The target is a DUF305 domain-containing protein from Terrabacter sp. Soil810.

Target sequence: MSMFDGLSLMSMEEMTQLVTATGASFDRMWMQMMIKHHERAVAVARTELSQGSNGEAKQLAQAIIDARTKEIATMRALLKSALK

Starting nanobody, numbered sequentially along the chain: QVQLVESGGGPVEAGGSLRLSCAASGRTFSINFMAWFRQAPGKEREFLSVLKWSDGSTSIADSVKGRFTMSRDPAKITVYLQMNGLKPEDTAVYYCAAILETLSSYSSLLILRFDWGQGTQVTVSS

Computed backbone of the complex, before any changes:
């Protein structure tokens, strides 16, 4: 994984679309970006559940997974209705 | 947290050129993107260009592509907007923005902060 992927969460294309967008287009771009970030956080949290040994860290990892999964579902539902 | 100082605006005749500068200071290590916008009287603020600080790549709005280019001097933490072939419709206040990505610890929300310059007036006469 390149150092540049770790320095910024947004690509140039994503940023360009966001700064030119208003209203519903802005909302769609923002939610798509947030889903992507949440999926990354869930993936990292799952590795703590499988490979970690600290019970408190595992509890935190599970809480992150639960909360982010619920937020992803909400954003995906909003995106489906916005596309109509 | 990031202070931006724009310069280089002023009156110019149609067909002329100007180079705007925007120098950043303060917590500049946090800047992810820098951008140029403009706002003409009675109009909404319009995106012109954005630069990704990590690699210097740029994107230019279609309305000014071919006439405007964005560049940077990383040593001075400064961005430029080169404006060629200026037209009366380019008359506006031009704004520089620094765009910072922040991540809330356990909320995982990506928050974008825009720090804006004061603006510099560009007036293109026919």
């Amino acid at each position: 994984m390149s150092m540049f992927d770790g320095l910024s969460l947004m690509s140039m294309e994503e940023m360009t679309q966001l700064v030119t967008a208003t209203g519903a287009s802005f909302d769609r771009m923002w939610m798509q970006m947030m889903i992507k970030h949440h999926e990354r956080a869930v993936a990292v949290a799952r590795t703590e559940l499988s490979q970690g040994s600290n019970g408190e860290a595992k509890q935190l990892a599970q809480a992150i997974i639960d909360a982010r999964t619920k937020e992803i579902a909400t954003m995906r539902a909003l995106l489906k209705s916005a596309l109509k | 947290q990031v202070q931006l100082v724009e310069s280089g605006g002023g009156p110019v005749e149609a067909g002329g050129s100007l180079r705007l500068s925007c120098a950043a200071s303060g917590r500049t290590f946090s800047i992810n993107f820098m951008a140029w916008f403009r706002q003409a009287p009675g109009k909404e603020r319009e995106f012109l260009s954005v630069l990704k600080w990590s690699d210097g790549s740029t994107s230019i709005a279609d309305s000014v592509k071919g006439r405007f280019t964005m560049s940077r001097d990383p040593a001075k933490i400064t961005v430029y907007l080169q404006m060629n072939g200026l037209k009366p419709e380019d008359t506006a206040v031009y704004y520089c923005a620094a765009i910072l990505e922040t991540l809330s610890s356990y909320s995982s929300l990506l928050i974008l902060r825009f720090d804006w310059g004061q603006g510099t007036q560009v007036t293109v006469s026919s």

All structures and outcomes described here are computed rather than measured, and real binding may differ.

## Mutant 1: Phe33Leu, Ser54Asp, Ser108Asn

The binder receives one edit in each CDR: Phe33Leu, Ser54Asp and Ser108Asn. The starting design has no reliable pose, so the old residues' contacts are unknown. The mutant's predicted engagement with the target fades, and the edits are dropped. Its pose is also uncertain, leaving the loss unexplained.

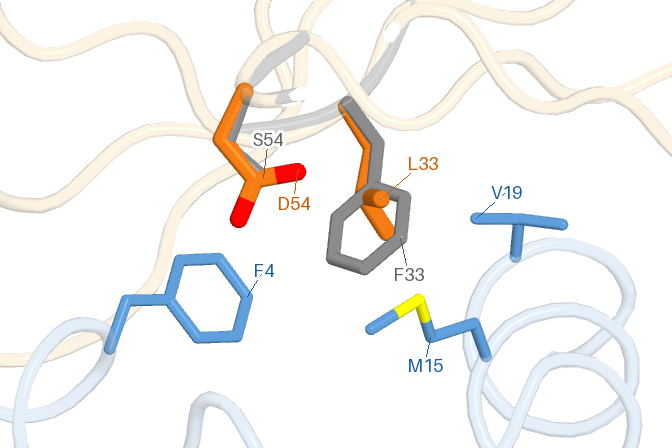
Phe33Leu and Ser54Asp near target Phe4, Met15 and Val19, with the old binder overlaid on the new pose (old side chains gray, new orange, target blue). Throughout, dashed lines are the polar contacts of just the one model drawn; only those that persist from model to model count as bonds in the text.

## Mutant 2: Tyr106Lys, Ser107Tyr, Leu109Trp

Tyr106Lys, Ser107Tyr and Leu109Trp replace CDR3 residues with no known partners. They seem to leave predicted affinity about the same, and the starting design stays. Adding a charge and rearranging aromatic groups yields no dependable pose.

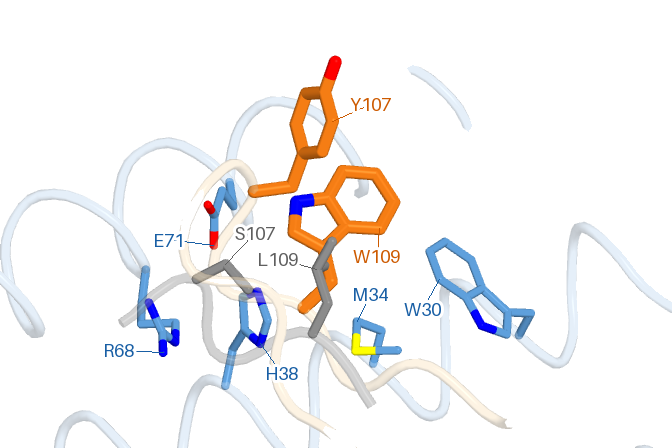
Leu109Trp and Ser107Tyr with target Trp30, Met34, His38, Arg68 and Glu71.

## Mutant 3: Ser54Asn, Ser108Thr

Ser54Asn and Ser108Thr modestly enlarge two polar residues, again without known contacts. The pair seems binding-neutral in the prediction and is not kept. The binder's placement remains unresolved.

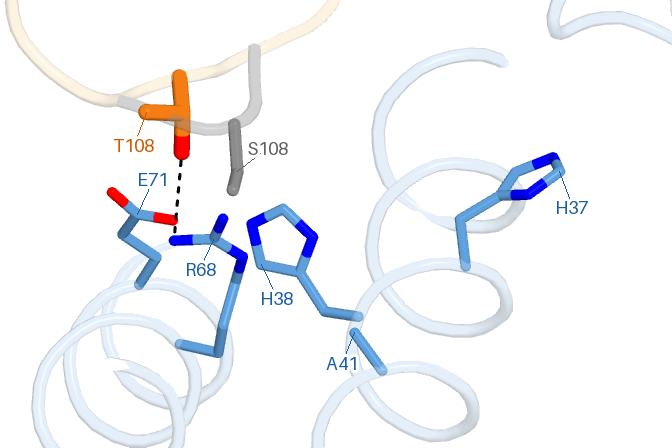
Ser108Thr with target His37, His38, Ala41, Arg68 and Glu71.

## Mutant 4: Phe33Trp, Leu103Arg

Phe33Trp enlarges a CDR1 ring, and Leu103Arg adds a charge to CDR3. Computationally, this binder binds more favorably than the starting design and becomes the best design so far.

A defined pose emerges. Binder Trp33 hydrogen-bonds to target Ser8 and lies against Met10, Ser11, Met12 and Met15, while binder Arg103 only grazes target Leu9. Flexible methionines mold well around a broad indole ring, which suggests a role for tryptophan, although the two edits are not separated.

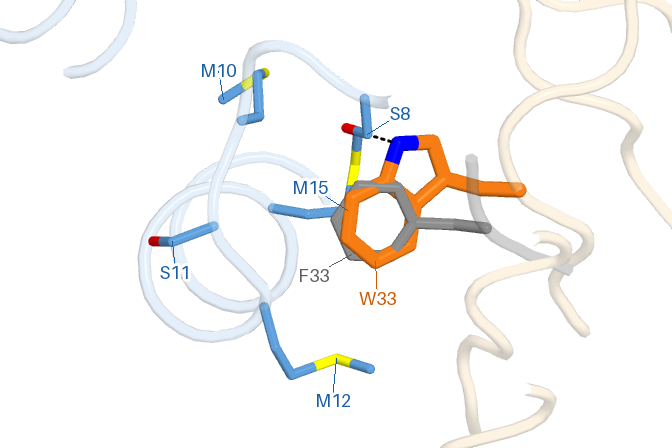
Phe33Trp with target Ser8, Met10, Ser11, Met12 and Met15.

## Mutant 5: Trp33Ala, Ser57Lys

Trp33Ala removes the ring from that methionine patch, and Ser57Lys replaces a CDR2 residue that brushes target Met12. Predicted engagement fades sharply, and both edits are rejected. The binder no longer has a clear pose, plausibly because alanine cannot fill the indole's space, though the lysine may contribute.

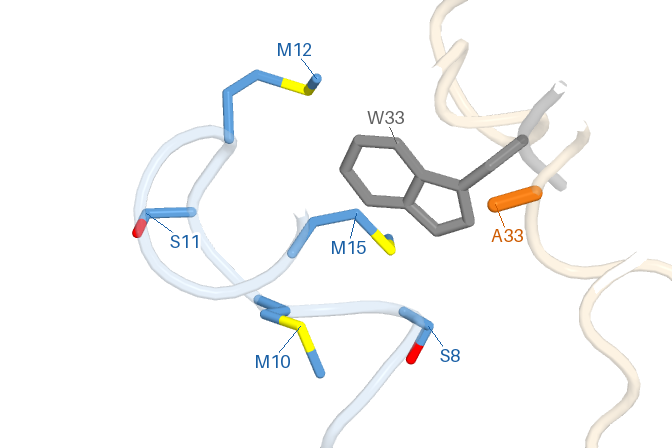
Trp33Ala with target Ser8, Met10, Ser11, Met12 and Met15.

## Mutant 6: Ser57Thr, Leu100Ser, Leu112Pro

Ser57Thr alters the light contact with target Met12. In CDR3, Leu100Ser replaces a residue with no steady partner, and Leu112Pro one resting on target Met15. Together they seem to enhance predicted affinity, and all are carried forward.

Binder Pro112 sits against target Phe26 and Trp30, while Thr57 and Ser100 skim target Met12 and Leu7, respectively. Proline's ring often nests well against aromatic faces, a possible source of the shared gain.

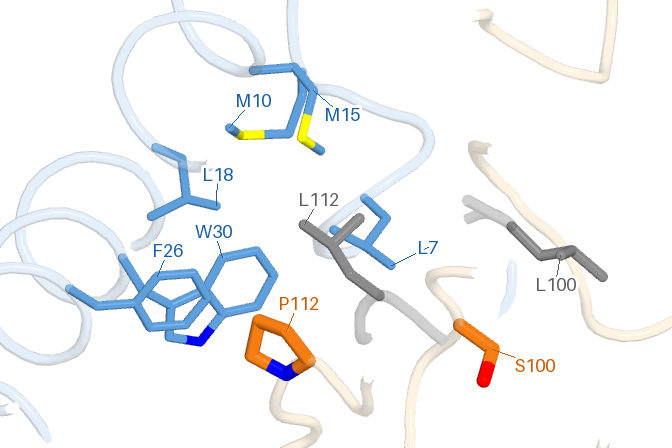
Leu112Pro and Leu100Ser with target Leu7, Met15, Phe26 and Trp30.

## Mutant 7: Ile99Phe, Ile111Leu

In CDR3, Ile99Phe enlarges a residue packed against target Leu7, and Ile111Leu reshapes one at the edge of target Trp30. The pair seems to hurt modelled binding and is dropped. Binder Leu111 keeps its faint contact, but Phe99 meets target Met15 and Val19 instead of Leu7. The ring may be too bulky for isoleucine's niche.

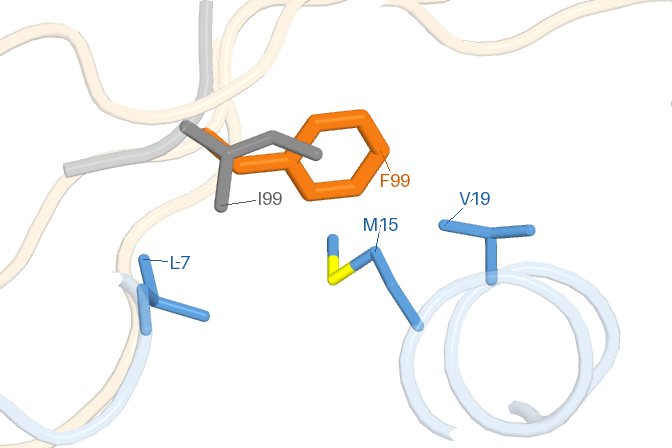
Ile99Phe with target Leu7, Met15 and Val19.

## Mutant 8: Ser59Phe, Phe114Ile

Ser59Phe replaces a CDR2 serine that touches target Met12 and hydrogen-bonds to Thr16. Phe114Ile replaces a CDR3 ring spanning target Val19 and Phe26. Computationally, the mutant binds less favorably than the best design so far. Binder Phe59 touches both of serine's partners without the hydrogen bond, and Ile114 reaches only target Phe26. Either loss could explain the decline.

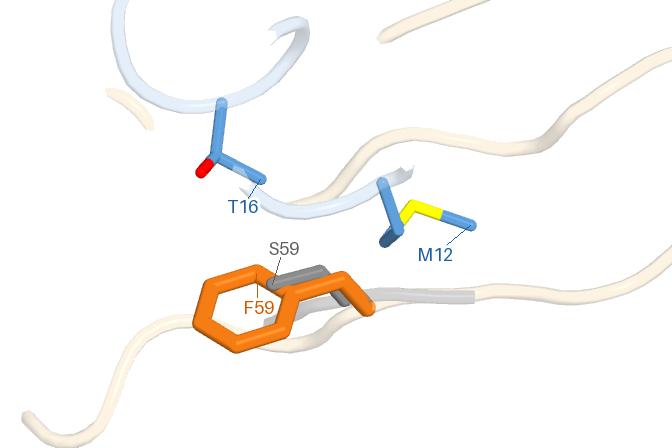
Ser59Phe with target Met12 and Thr16.

## Mutant 9: Trp33Val, Ser107Thr

Trp33Val replaces the tryptophan, which now hydrogen-bonds to the backbone of target Leu7 and packs among Leu7, Met10, Met12 and Met15. Ser107Thr changes a CDR3 residue without a stable contact. Predicted engagement falls steeply, and neither edit is kept.

Binder Val33 retains only target Met15, and the pose moves, bringing binder Val50 and Ile99 onto target Val19 and binder Lys52 onto target Met15. As with alanine, a small hydrophobic group appears unable to cover the patch.

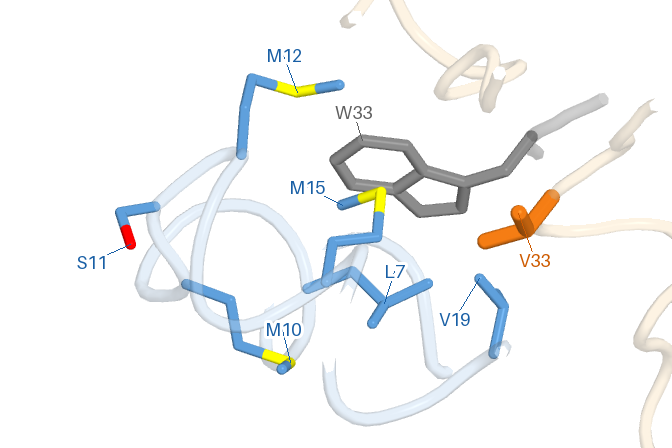
Trp33Val with target Leu7, Met10, Met12, Met15 and Val19.

## Mutant 10: Thr57Tyr, Thr58Leu, Glu101Leu

Thr57Tyr and Thr58Leu enlarge CDR2 residues that graze target Met12. Glu101Leu replaces a CDR3 residue lying against target Gly6 and Leu7 and hydrogen-bonded to the latter's backbone. The edits seem to diminish predicted affinity greatly. No reliable pose remains. Leucine's side chain cannot accept a hydrogen bond, which may matter, as may crowding in CDR2.

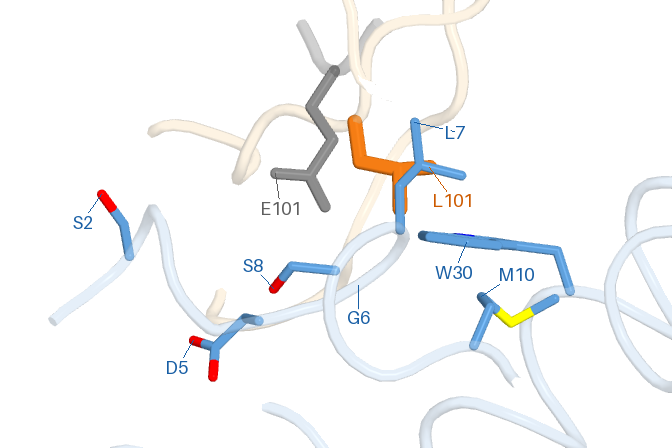
Glu101Leu, overlaid on the earlier pose, with target Asp5, Gly6, Leu7 and Trp30.

## Mutant 11: Thr58Ile, Leu109Gly

Thr58Ile changes a marginal neighbor of target Met12, while Leu109Gly removes a CDR3 side chain lying along target Glu71, Thr74 and Met75. The pair seems to hurt modelled binding severely. The binder shifts, with Ile58 still near target Met12 and Gly109 only brushing target Met34 and His38. Leucine probably anchors the loop to the helix, whereas glycine offers little surface and more flexibility.

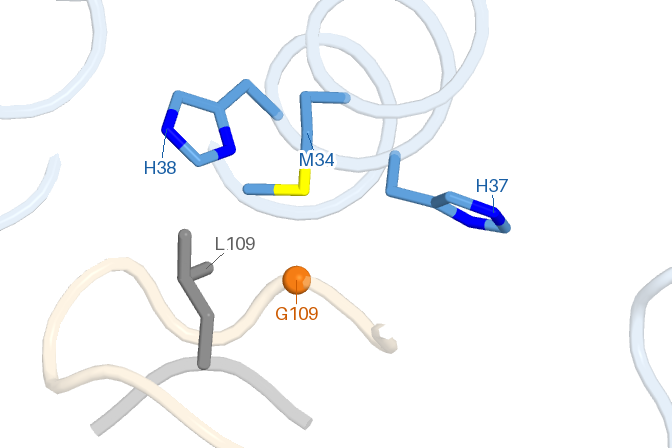
Leu109Gly with target Met34, His37 and His38, the old binder overlaid on the new pose.

## Mutant 12: Thr57Phe, Glu101Tyr

Thr57Phe puts a ring beside target Met12, and Glu101Tyr replaces the glutamate bonded to target Leu7. Computationally, this binder binds far less favorably than the best design so far. Its placement is uncertain. Losing glutamate is again a plausible cause, but both mutants that remove it also make binder position 57 aromatic, so the effects cannot be separated.

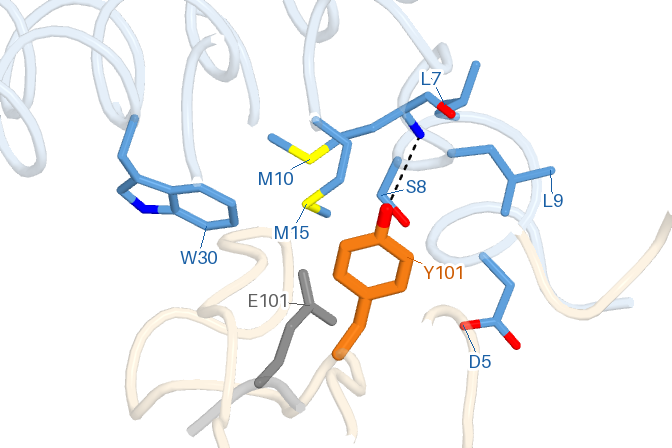
Glu101Tyr with target Asp5, Leu7, Ser8, Met10 and Trp30.

## Mutant 13: Thr57Ser, Ser59Glu

Thr57Ser restores serine beside target Met12, and Ser59Glu replaces the hydrogen-bond partner of target Thr16. Predicted engagement weakens, and the edits are dropped. Both new residues still reach target Met12, Ser57 only lightly, but the bond is gone. Phenylalanine also loses it, suggesting that binder position 59 suits a short hydroxyl side chain.

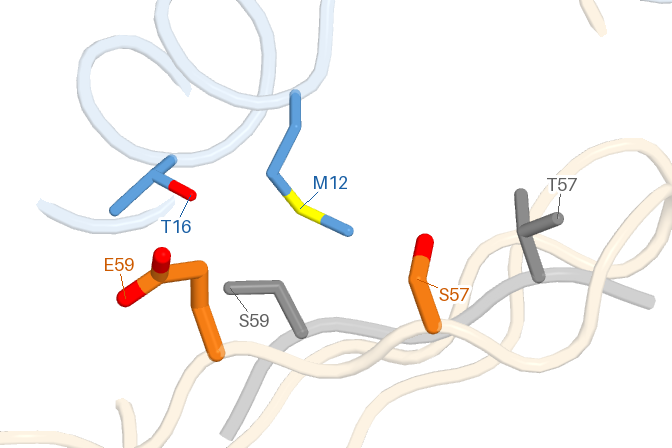
Ser59Glu and Thr57Ser with target Met12 and Thr16.

## Mutant 14: Lys52Arg, Ser107Thr

Lys52Arg replaces a CDR2 residue loosely touching target Ser8, Met10 and Met12, and Ser107Thr one with no steady partner. They seem to enhance predicted affinity, and both are kept.

Binder Arg52 hydrogen-bonds to the backbone of target Met10, and binder Thr107 grazes target Thr74 and Leu78. Elsewhere, binder Arg103 gains a salt bridge to target Glu71. These polar links may steady separate parts of the interface.

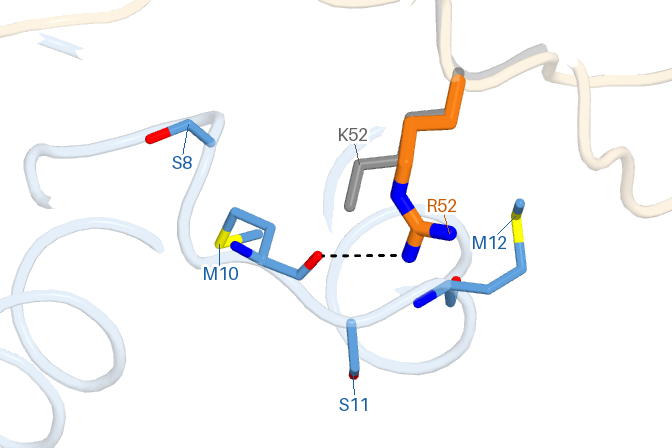
Lys52Arg with target Ser8, Met10, Ser11 and Met12.

## Mutant 15: Ile99Phe, Leu109Phe

Ile99Phe replaces a residue now against target Leu7 and Met15, and Leu109Phe one against target Glu71, Thr74 and Met75. The pair seems to hurt modelled binding badly and is rejected.

Binder Phe99 again trades target Leu7 for Val19, and binder Phe109 loses target Thr74. Both arginine links disappear, as does a hydrogen bond from the binder's Leu110 backbone to target Trp30. The rigid rings probably disturb the fit beyond their own sites.

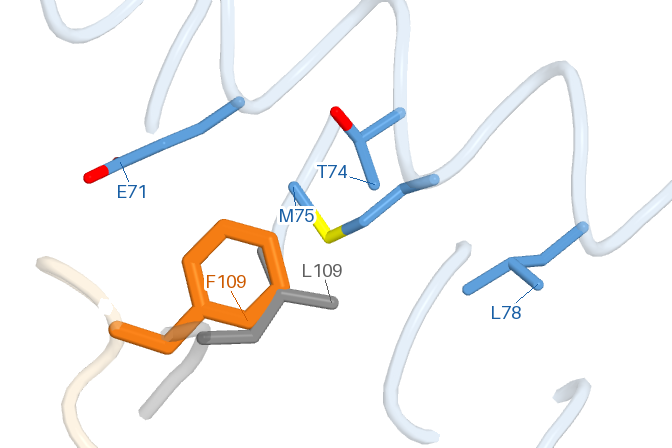
Leu109Phe with target Glu71, Thr74, Met75 and Leu78.

## Mutant 16: Thr58Gln, Ser100Gln

Thr58Gln and Ser100Gln lengthen residues that skim target Met12 and Leu7, respectively. Computationally, the mutant binds much less favorably than the best design so far.

Binder Gln58 stays near target Met12, Gln100 finds no steady partner, and the pose changes. Despite new contacts elsewhere, binder Asn32 and Trp33 lose hold of target Leu7. Even lightly contacting positions may have little room to grow.

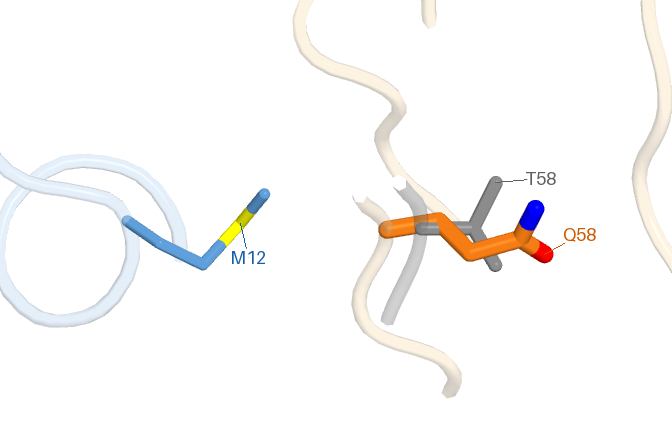
Thr58Gln with target Met12, the old binder overlaid on the new pose.

## Mutant 17: Val50Asn, Ser100Gln

Val50Asn replaces a CDR2 residue bordering target Met12, Met15 and Thr16, while Ser100Gln recurs beside target Leu7. Predicted engagement fades, and neither is kept. Both new residues make only light contacts, and binder Ile99 leaves target Leu7, although some packing is gained elsewhere. Both Gln100 mutants thus loosen the grip on that leucine, and asparagine may also suit its greasy surroundings poorly.

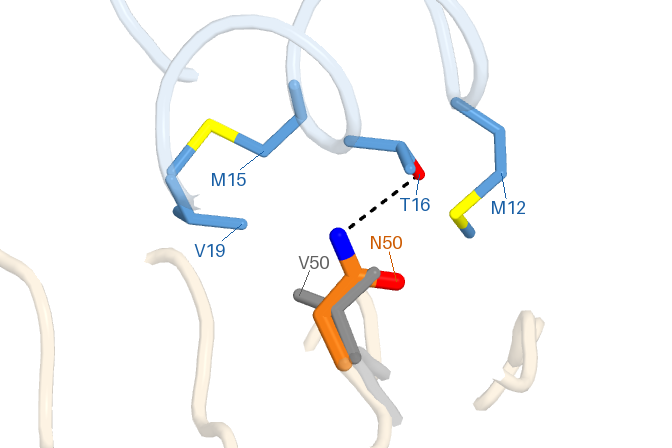
Val50Asn with target Met12, Met15, Thr16 and Val19.

## Mutant 18: Arg52Lys, Arg103Asp

Arg52Lys replaces the arginine bonded to the backbone of target Met10, and Arg103Asp reverses the charge paired with target Glu71. They seem to diminish predicted affinity greatly and are discarded. Both links vanish, and the binder shifts, losing packing on target Leu7. Earlier designs tolerate Lys52, so repulsion between aspartate and the target's glutamate is the likelier cause.

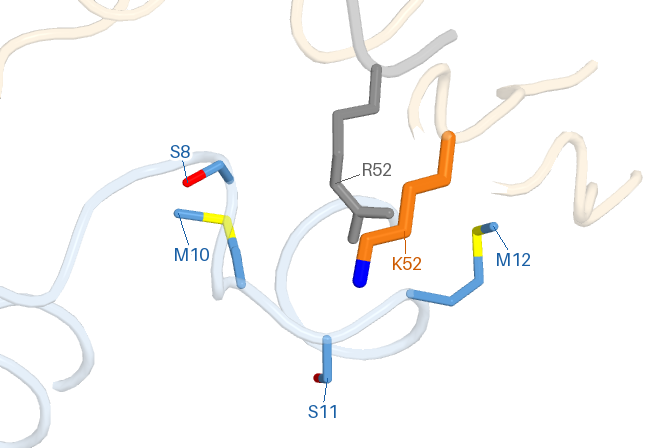
Arg52Lys with target Ser8, Met10, Ser11 and Met12.

## Mutant 19: Asn32Pro, Leu110Pro

Asn32Pro replaces a CDR1 residue against target Leu7, and Leu110Pro a CDR3 residue whose backbone hydrogen-bonds to target Trp30. The pair seems to help modelled binding and is carried forward.

Binder Pro32 covers target Leu7 and Ser8, and binder Pro110 preserves the backbone bond. Binder Val50 and Glu101 gain packing on target Met15 and Trp30, respectively. In exchange, binder Arg52 loses its hydrogen bond, Phe47 and Ile99 lose some packing, and Arg103 approaches the like-charged target Arg68. Loop stiffening by the prolines may outweigh these costs.

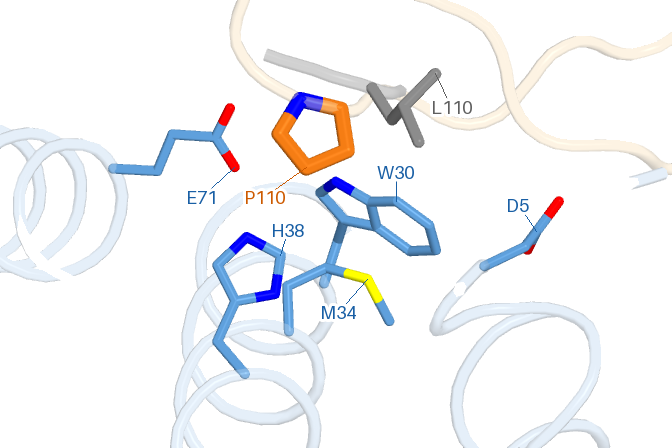
Leu110Pro with target Asp5, Trp30, Met34, His38 and Glu71.

## What the target wants

Mutant 19 is the best design overall, predicted to bind far better than the start, with moderate confidence in its interface. It carries Asn32Pro, Phe33Trp, Lys52Arg, Ser57Thr, Leu100Ser, Leu103Arg, Ser107Thr, Leu110Pro and Leu112Pro.

Final sequence: QVQLVESGGGPVEAGGSLRLSCAASGRTFSIPWMAWFRQAPGKEREFLSVLRWSDGTTSIADSVKGRFTMSRDPAKITVYLQMNGLKPEDTAVYYCAAISETRSSYTSLPIPRFDWGQGTQVTVSS

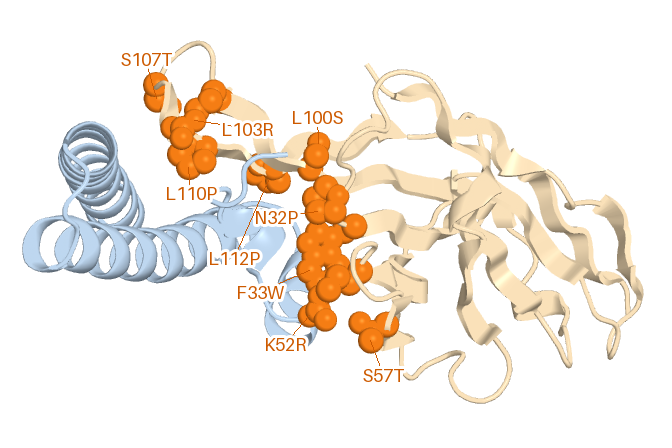
The final complex, with the target pale blue, the binder pale orange and side chains that differ from the start as orange spheres.

The predictions favor closely fitted hydrophobic contacts. Binder position 33 suits tryptophan, covering target Leu7, Met10, Met12 and Met15. Binder Pro112 and Phe114 supply rings for the target's aromatic patch around Phe26, and binder Leu109 provides an aliphatic anchor near target Met75. Binder Phe47 and Val50 extend the packing, and prolines at 32 and 110 are favored as a pair.

The preferred polar groups are a short hydroxyl at binder position 59 for target Thr16, glutamate at 101 for the backbone of target Gly6 and Leu7 (despite nearby Asp5), and arginine at 103 for target Glu71.

Although the edits come in groups, the predictions argue against small side chains at binder position 33, phenylalanine at 99, glycine or phenylalanine at 109, glutamine at 100, larger residues at 59, an acid at 103, and replacing Glu101 while making position 57 aromatic.